Target: transcriptional regulator from Micrococcales (possibly one domain of it): MAHPRHDLDPALMTPVRLSLLAALAEDQELDFATLRDLIEADDSVVSKGIAHLENLGYVKVTKGYAGARPRTWVTSTVKGRRALERHMNALRAIIGAVDTADYTHTHARRPD

Starting design, a 68-residue minibinder: SFEEERNARYERYLNARVERAKNAKTKEEVEAELEALEDFYEQLKGTLSPDMLEKVESAIAKVKSLLQ

This is the structural model for those sequences.
Amino acid sequence: MAHPRHDLDPALMTPVRLSLLAALAEDQELDFATLRDLIEADDSVVSKGIAHLENLGYVKVTKGYAGARPRTWVTSTVKGRRALERHMNALRAIIGAVDTADYTHTHARRPD
Amino acid sequence: SFEEERNARYERYLNARVERAKNAKTKEEVEAELEALEDFYEQLKGTLSPDMLEKVESAIAKVKSLLQ
């Protein structure tokens, strides 16, 4: 069994891409403005993040109009949600290996 | 929990929109905030808990009252 860091997804190691995919994890469809404002990032960073995730097949982008105004809709794919879950599990496994040194949580090992 | 943190994020979003509407200088700005809240409701109503739905409806009502 390989070390759990090898299960980390390089695409999800950036805060913005992780945040975008996590915001879509409940199988909802969000427009660009709502998604941008929920994750509190600017337009260019969000746009680049969405494009990257779309290229990987992690999100699906639908473009259309609300009246005359162009509007972009984003939803996660099954592949994207599974990638997020795998990435989060890898992070938990890495942290758990660090947390096995529990000197303050268990009973004292230095009673003397 | 993840659910508690997600709901806190939604509340922060709602509160920011209400505050922007309260501080708006024009009727058009208040109407834009109302439209954004209504879009949020439509996009997320199938996902939101009953308590969170009440908070969205309350935010919408608060902003609507600024137009009266």

Two binder helices carry most of the starting interface. On helix 1, Y10 and Y13 rest against the target's L38, with Y13 also against D37. Around them, R6 pairs with E26, R12 with E40 and R17 with D37, all salt bridges, while R9 lies along L38. On helix 2, Q43 sits against L30 and W73 and hydrogen-bonds to T34, D31 and the D31 backbone. Its neighbor L44 covers Q28 and L30, and D39 forms a salt bridge with R71 despite having D31, a like charge, close by. T47, in a loop, meets E26.

Everything said here about structure or binding comes from a model's prediction, not from an experiment. Each trial changes the baseline, meaning the best design so far, and a substitution is kept only if the prediction improves.

## Trial 1: Y13Q

Y13, on helix 1, lays its aromatic ring against the target's D37 and L38. The substitution puts a polar, uncharged glutamine there. Should Y13Q go into the affinity-maturation round?

Prediction: No; it seems to undermine binding badly, and the baseline stays. The model no longer settles on a placement for the binder. A likely reason is that glutamine lacks the aromatic surface that tyrosine offers L38.

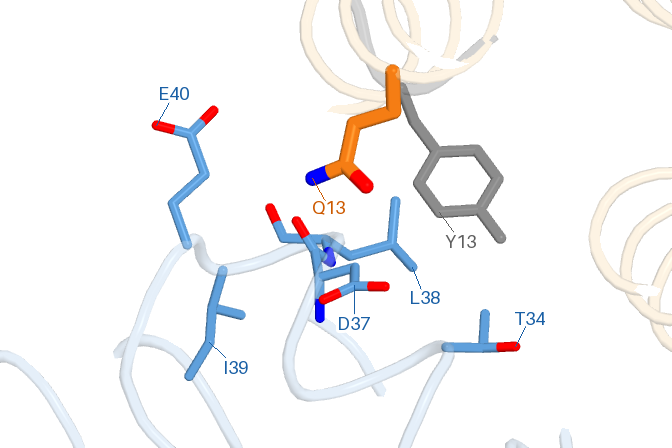
Close-up of Y13Q laid onto the earlier design's pose, with the old side chain gray, the new one orange and target residues T34, D37, L38, I39 and E40 blue. These views use one predicted model apiece and draw its polar contacts as dashes; the text follows the consensus of the predictions, so the two can differ.

## Trial 2: Y13N with Q43L

Two substitutions arrive together. Y13 touches D37 and L38; Q43, on helix 2, packs against L30 and W73 and hydrogen-bonds to D31 and T34. Asparagine replaces the first and leucine the second. Does the pair leave the binding affinity of the binder intact?

Prediction: No, affinity drops sharply, so the baseline is unchanged. No dependable placement remains. Asparagine gives up the ring and leucine cannot hydrogen-bond through its side chain; either could hurt, and this trial cannot separate them.

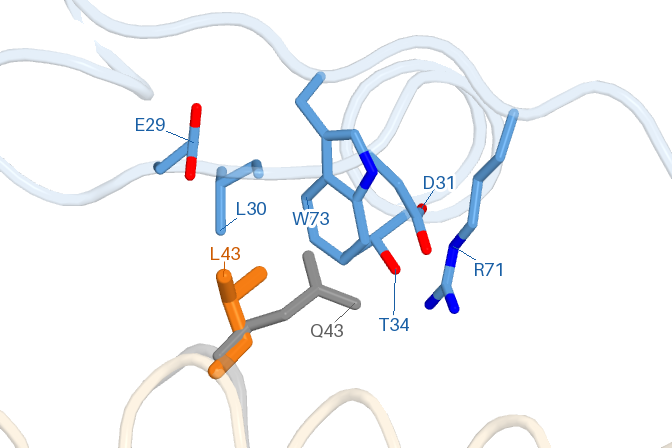
Close-up of Q43L laid onto the earlier design's pose, with target residues E29, L30, D31, T34, R71 and W73.

## Trial 3: F40M

F40, on helix 2, makes only slight contact with the target's T34 and L38. Methionine is also nonpolar, but it has no ring. Does the F40M variant enhance binding of the binder to the target?

Prediction: No, it greatly reduces binding, and the baseline holds. The model loses its confidence in where the binder sits. Such slight contacts do not explain so large a loss.

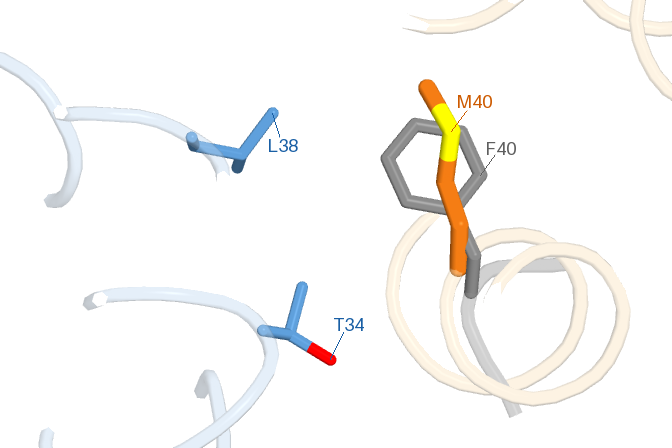
Close-up of F40M, with target residues T34 and L38.

## Trial 4: L44E

L44, on helix 2, covers the target's Q28 and L30 with a nonpolar side chain. Glutamate brings a negative charge to the same place. Should L44E go into the affinity-maturation round?

Prediction: No; it seems to undermine binding severely, and the baseline remains. The binder has no reliable modelled position. Probably a charged group is poorly suited to a spot beside L30.

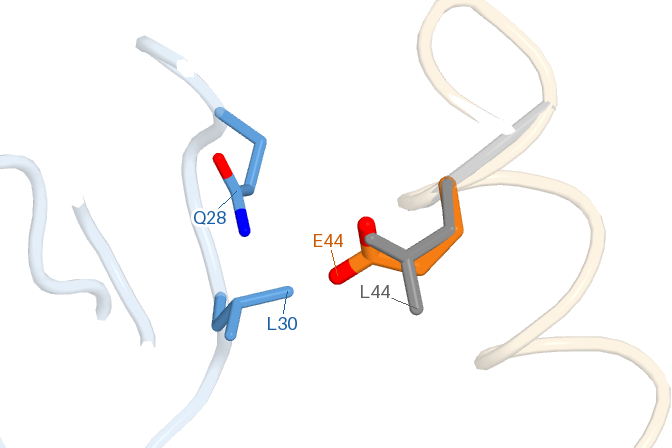
Close-up of L44E laid onto the earlier design's pose, with target residues Q28 and L30.

## Trial 5: Y10T

Y10, on helix 1, packs against the target's L38. Threonine is much smaller and has no ring. Does Y10T leave the binding affinity of the binder intact?

Prediction: No, affinity falls a long way, and the baseline is kept. The placement becomes uncertain. Threonine probably offers too little surface to cover L38.

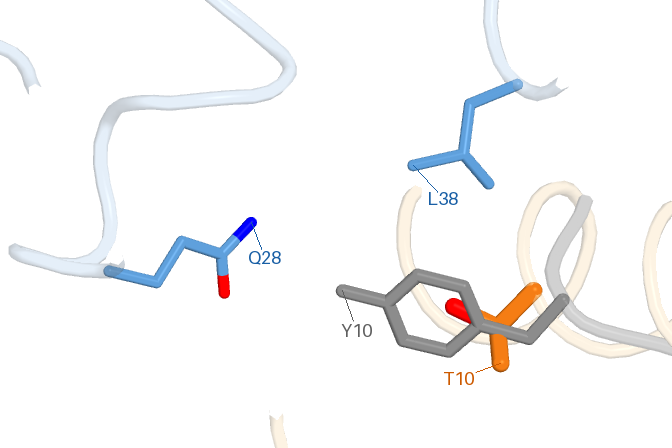
Close-up of Y10T, with target residues Q28 and L38.

## Trial 6: Y10N with Q43M

Here Y10, which packs on L38, becomes asparagine, while Q43, with its packing on L30 and W73 and its hydrogen bonds to D31 and T34, becomes methionine. Does the double variant enhance binding of the binder to the target?

Prediction: No, it reduces binding, though this loss is plain rather than drastic; the baseline stays. N10 only grazes L38. M43 packs on L30, D31, T34 and W73, but the hydrogen bonds are gone. Elsewhere, R6 loses its salt bridge with E26, and D39 no longer sits near the like charge of D31. Losing the ring and the hydrogen bonds may both contribute; the shares are unknown.

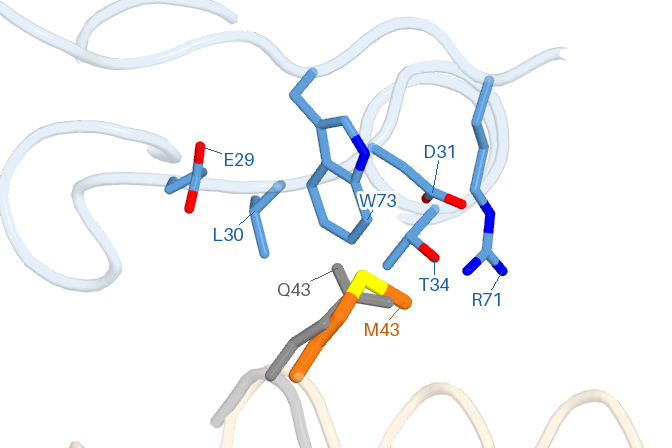
Close-up of Q43M, with target residues E29, L30, D31, T34, R71 and W73.

## Trial 7: L44Y

L44 again, in contact with Q28 and L30. This time the replacement is tyrosine, larger and aromatic, with a polar hydroxyl. Should L44Y go into the affinity-maturation round?

Prediction: No; it seems to undermine binding heavily, leaving the baseline in place. The model cannot fix the binder's position. The added bulk may be more than this spot can take.

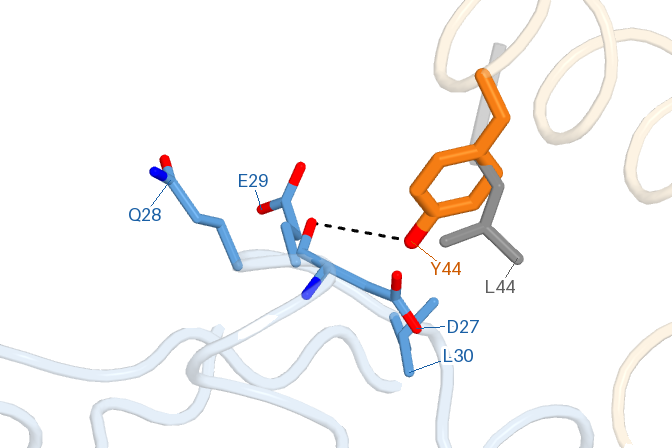
Close-up of L44Y, with target residues D27, Q28, E29 and L30.

## Trial 8: Q43F

Q43 both packs, on L30 and W73, and hydrogen-bonds, to D31 and T34. Phenylalanine could add aromatic surface near W73 but has no polar group. Does Q43F leave the binding affinity of the binder intact?

Prediction: No, affinity drops steeply, and the baseline is retained. No trustworthy placement emerges. The likely cost is the side chain's hydrogen bonding, perhaps along with the ring's bulk.

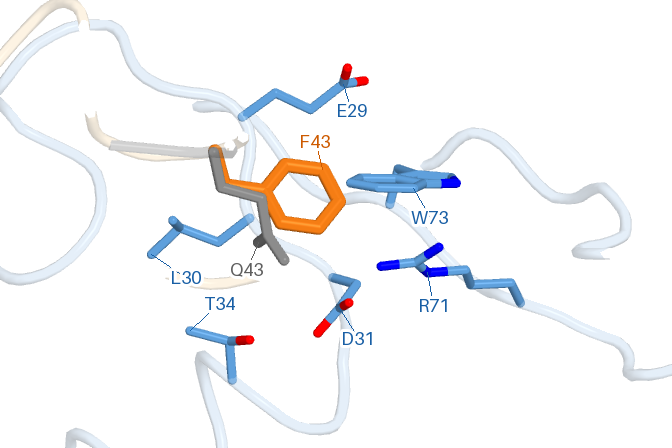
Close-up of Q43F laid onto the earlier design's pose, with target residues E29, L30, D31, T34, R71 and W73.

## Trial 9: Q43Y

The same glutamine, with the same partners L30, D31, T34 and W73, now becomes tyrosine: a ring again, but with a hydroxyl that can hydrogen-bond. Does the Q43Y variant enhance binding of the binder to the target?

Prediction: No, it reduces binding by a wide margin; the baseline does not change. The modelled pose is again unsettled. Since tyrosine keeps some polarity, its size and shape may be the trouble.

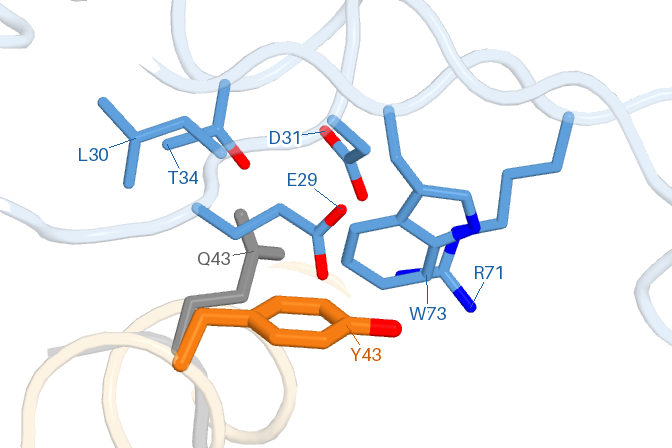
Close-up of Q43Y laid onto the earlier design's pose, with target residues E29, L30, D31, T34, R71 and W73.

## Trial 10: Q43H

Histidine is a smaller ring than tyrosine and carries polar nitrogens. It takes over from Q43 beside L30 and W73, where glutamine also hydrogen-bonds to D31 and T34. Should Q43H go into the affinity-maturation round?

Prediction: No; it seems to undermine binding strongly, and the baseline carries on. The binder's position is not resolved. Being polar is apparently not enough here; the contacts do not say more.

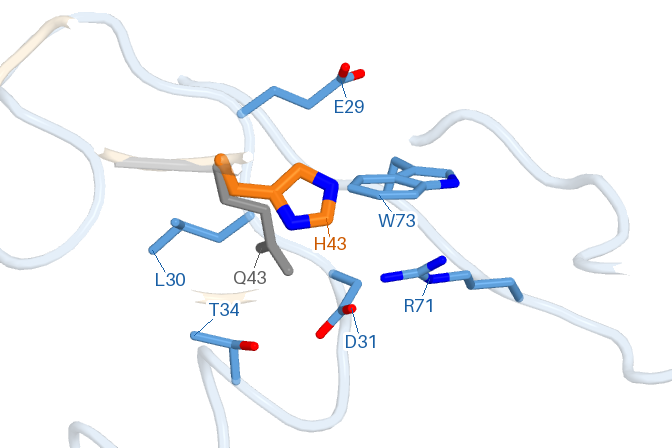
Close-up of Q43H laid onto the earlier design's pose, with target residues E29, L30, D31, T34, R71 and W73.

## Trial 11: F2L with Q43N

F2, near the start of helix 1, just brushes the target's R92 and becomes leucine. Q43, partner to L30, D31, T34 and W73, becomes asparagine, which has the same amide group on a shorter chain. Does the pair leave the binding affinity of the binder intact?

Prediction: No, affinity declines greatly, and the baseline stands. The model finds no firm placement. Asparagine may be too short to reach what glutamine reaches, but F2L changed too, so the cause is not isolated.

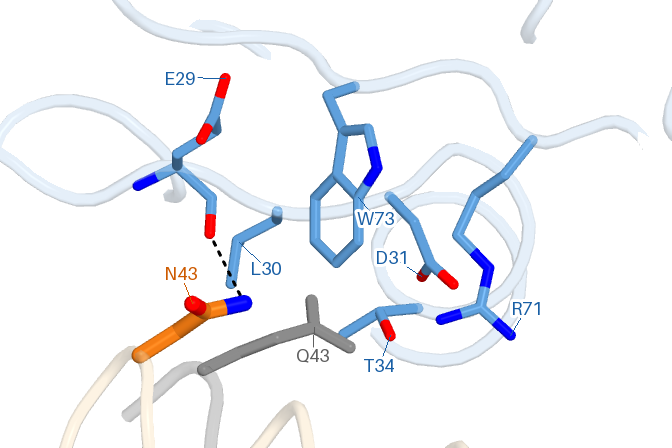
Close-up of Q43N, with target residues E29, L30, D31, T34, R71 and W73.

## Trial 12: Y13F

Y13 still packs on D37 and L38. Phenylalanine keeps the ring and drops only the hydroxyl. Does the Y13F variant enhance binding of the binder to the target?

Prediction: Yes, it enhances binding, and Y13F joins the baseline. F13 packs on the same two residues. Q43 gains packing on D31, while R17 loses its salt bridge with D37. The hydroxyl had no recorded hydrogen bond to the target, so a fully nonpolar ring may simply suit L38 better.

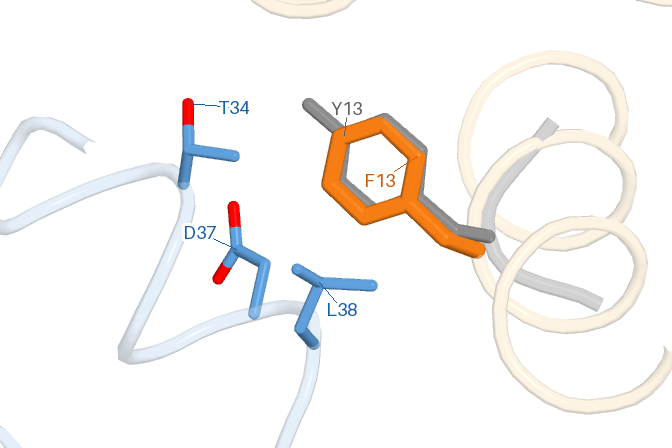
Close-up of Y13F, with target residues T34, D37 and L38.

## Trial 13: F2L

F2 meets the target only lightly, at R92. Leucine is nonpolar too, but smaller and without a ring. Should F2L go into the affinity-maturation round?

Prediction: Optional; binding seems unaffected, and the baseline is left as it is. L2 has no steady contact with the target, so a weak contact has been lost at little cost. This makes Q43N the likelier source of the loss in trial 11, although the baseline has changed since then.

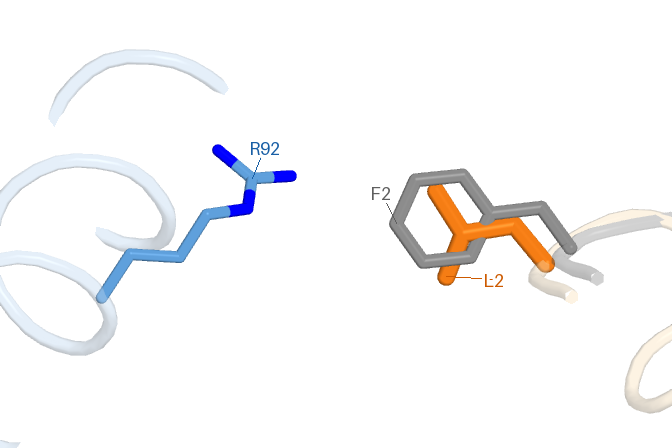
Close-up of F2L, with target residue R92.

## Trial 14: R9M

In the current baseline, R9 on helix 1 only skims A22, A23 and L38. Methionine removes the positive charge and offers a nonpolar chain. Does R9M leave the binding affinity of the binder intact?

Prediction: No, affinity actually increases, and R9M is carried forward. M9 packs on A23 and L38, a plausible match of nonpolar with nonpolar. Other contacts shift: F2 now packs on L84 and M88, and R6 hydrogen-bonds to the backbone of A22 but gives up its salt bridge with E26. T47 also leaves E26.

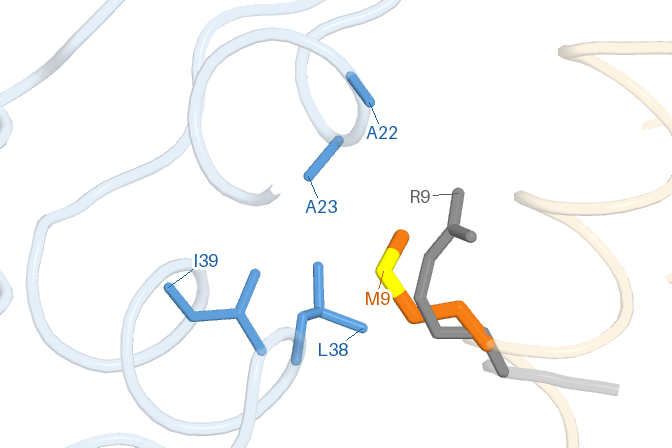
Close-up of R9M, with target residues A22, A23, L38 and I39.

## Trial 15: F2L with A36K

F2 now packs on L84 and M88, and leucine is tried there again. A36, on helix 2, has no steady target contact, and lysine gives it a long, positively charged side chain. Does the double variant enhance binding of the binder to the target?

Prediction: Yes, it enhances binding, and both substitutions enter the baseline. K36 forms a salt bridge with the target's D37, although the target's R36, a like charge, is close. L2 touches A22 and L84 only lightly, and F40 loses its packing on L38. The new salt bridge is a likely contributor, but the trial does not isolate it.

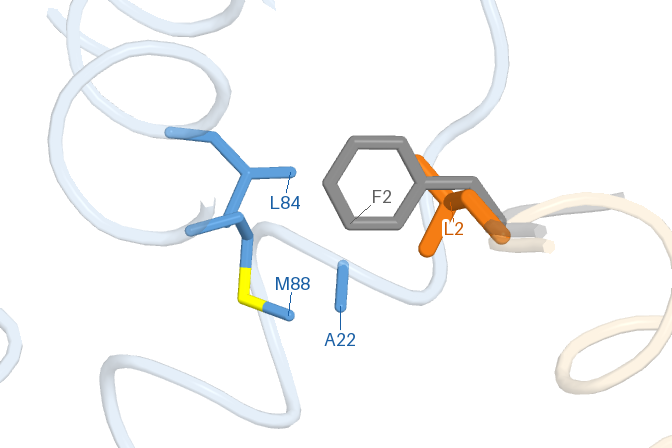
Close-up of F2L, with target residues A22, L84 and M88.

## Trial 16: L44A

L44 packs on Q28 and L30. Alanine stays nonpolar but is much smaller. Should L44A go into the affinity-maturation round?

Prediction: Optional; binding seems unaffected, and the baseline keeps its leucine. A44 has only faint contact with Q28 and L30. Meanwhile L2 packs on L84, R6 packs on A23, and Y10 hydrogen-bonds to the backbone of A23. Those gains may offset the lost packing.

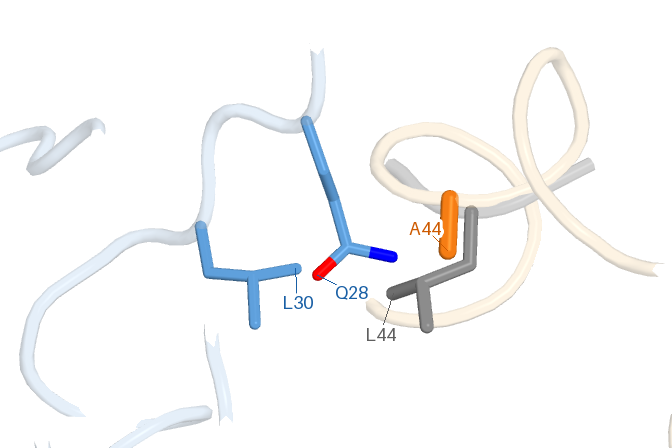
Close-up of L44A, with target residues Q28 and L30.

## Trial 17: R6F with F13L

R6, on helix 1, hydrogen-bonds to the backbone of A22 and packs on A25; it becomes phenylalanine. F13, against D37 and L38, becomes leucine. Does the pair leave the binding affinity of the binder intact?

Prediction: No, affinity collapses, and the baseline is untouched. The binder's placement is no longer clear. Phenylalanine's side chain cannot replace arginine's hydrogen bond, and leucine lacks F13's ring; which matters more is unresolved.

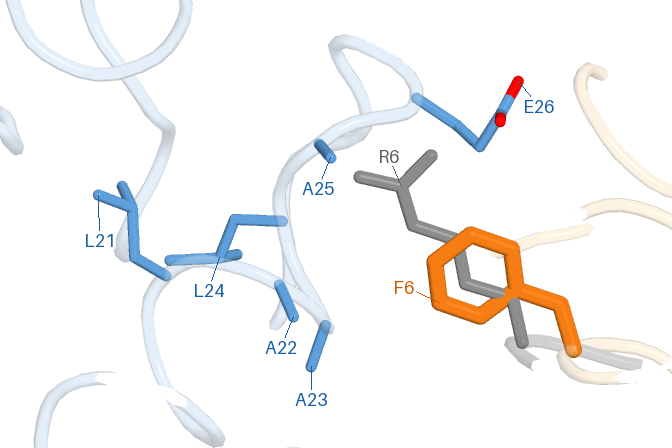
Close-up of R6F, with target residues L21, A22, A23, L24, A25 and E26.

## Trial 18: R6Y with Y10L

R6 keeps its partners A22 and A25 in the baseline, while Y10 packs on L38 and hydrogen-bonds to Q28. Tyrosine replaces the arginine, and leucine replaces the tyrosine. Does the double variant enhance binding of the binder to the target?

Prediction: No, it reduces binding greatly, so the baseline persists. Y6 packs on E26 and hydrogen-bonds to Q28, but L10 scarcely meets L38, and T47 loses its packing and hydrogen bond with Q28. Leucine has neither ring nor hydroxyl, which may explain part of the loss; R6Y may account for the rest.

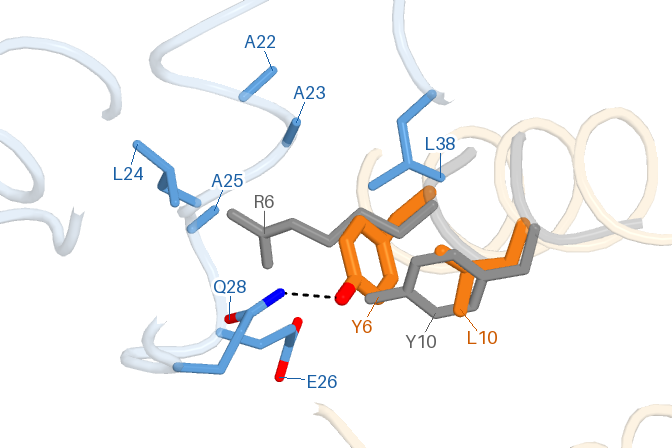
Close-up of R6Y and Y10L, with target residues A22, A23, L24, A25, E26, Q28 and L38.

## Trial 19: M9I

M9 packs on A23 and L38. Isoleucine is equally nonpolar, but shorter and branched. Should M9I go into the affinity-maturation round?

Prediction: No; it seems to undermine binding profoundly, and the baseline is final. I9 still packs on L38 but no longer on A23, perhaps because its chain is shorter. That one lost contact hardly accounts for the size of the drop.

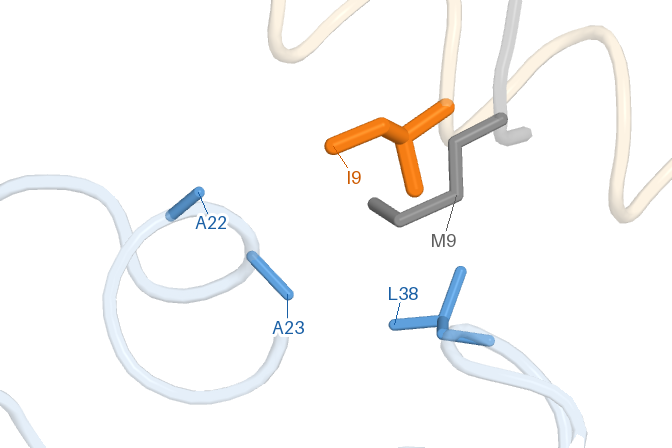
Close-up of M9I, with target residues A22, A23 and L38.

## What this target wants from a binder

The best design overall is the one from trial 15, which carries F2L, R9M, Y13F and A36K. It is predicted to bind far better than the starting design.

Final design: SLEEERNAMYERFLNARVERAKNAKTKEEVEAELEKLEDFYEQLKGTLSPDMLEKVESAIAKVKSLLQ

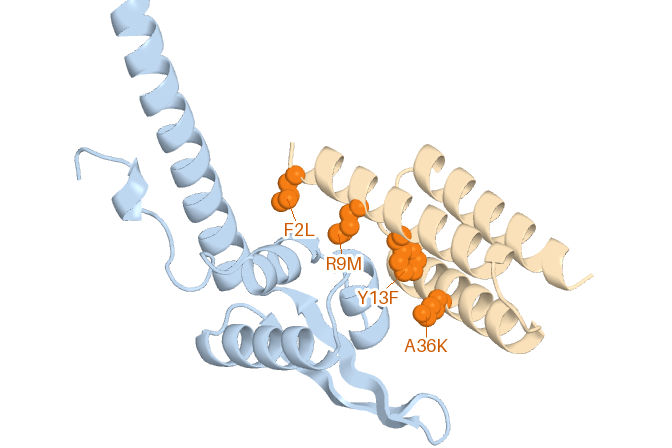
The whole final complex, with the target pale blue, the binder pale orange and the side chains that differ from the start shown as orange spheres.

The predictions favor a nonpolar stripe on helix 1 facing the target's L38. Position 13 wants an aromatic ring, and phenylalanine does better than tyrosine; glutamine fails alone, while asparagine and leucine fail only in company. Position 9 favors methionine over both arginine and isoleucine. Position 10 favors tyrosine: threonine fails alone, and asparagine and leucine appear in losing pairs.

On helix 2, position 43 is the most demanding. Glutamine combines packing on L30, D31 and W73 with hydrogen bonds to D31 and T34. Phenylalanine, tyrosine and histidine each fail alone, and leucine, methionine and asparagine sit in losing pairs. Position 44 favors a modest nonpolar side chain: leucine and alanine come out level, but glutamate and tyrosine do badly. F40 is best left alone, even though its target contacts do not show why.

Charge helps where it finds an opposite partner. Lysine at 36 can pair with D37, though its benefit is not separated from that of F2L. R12 with E40 and D39 with R71 remain in the final interface, but neither binder residue was varied. R6 appears useful for reaching the backbone of A22, yet both of its replacements came with a second change. Position 2 looks tolerant of phenylalanine or leucine.

What the predictions advise against is a charge beside L30, extra bulk at 43 or 44, and the loss of the rings at 10 and 13.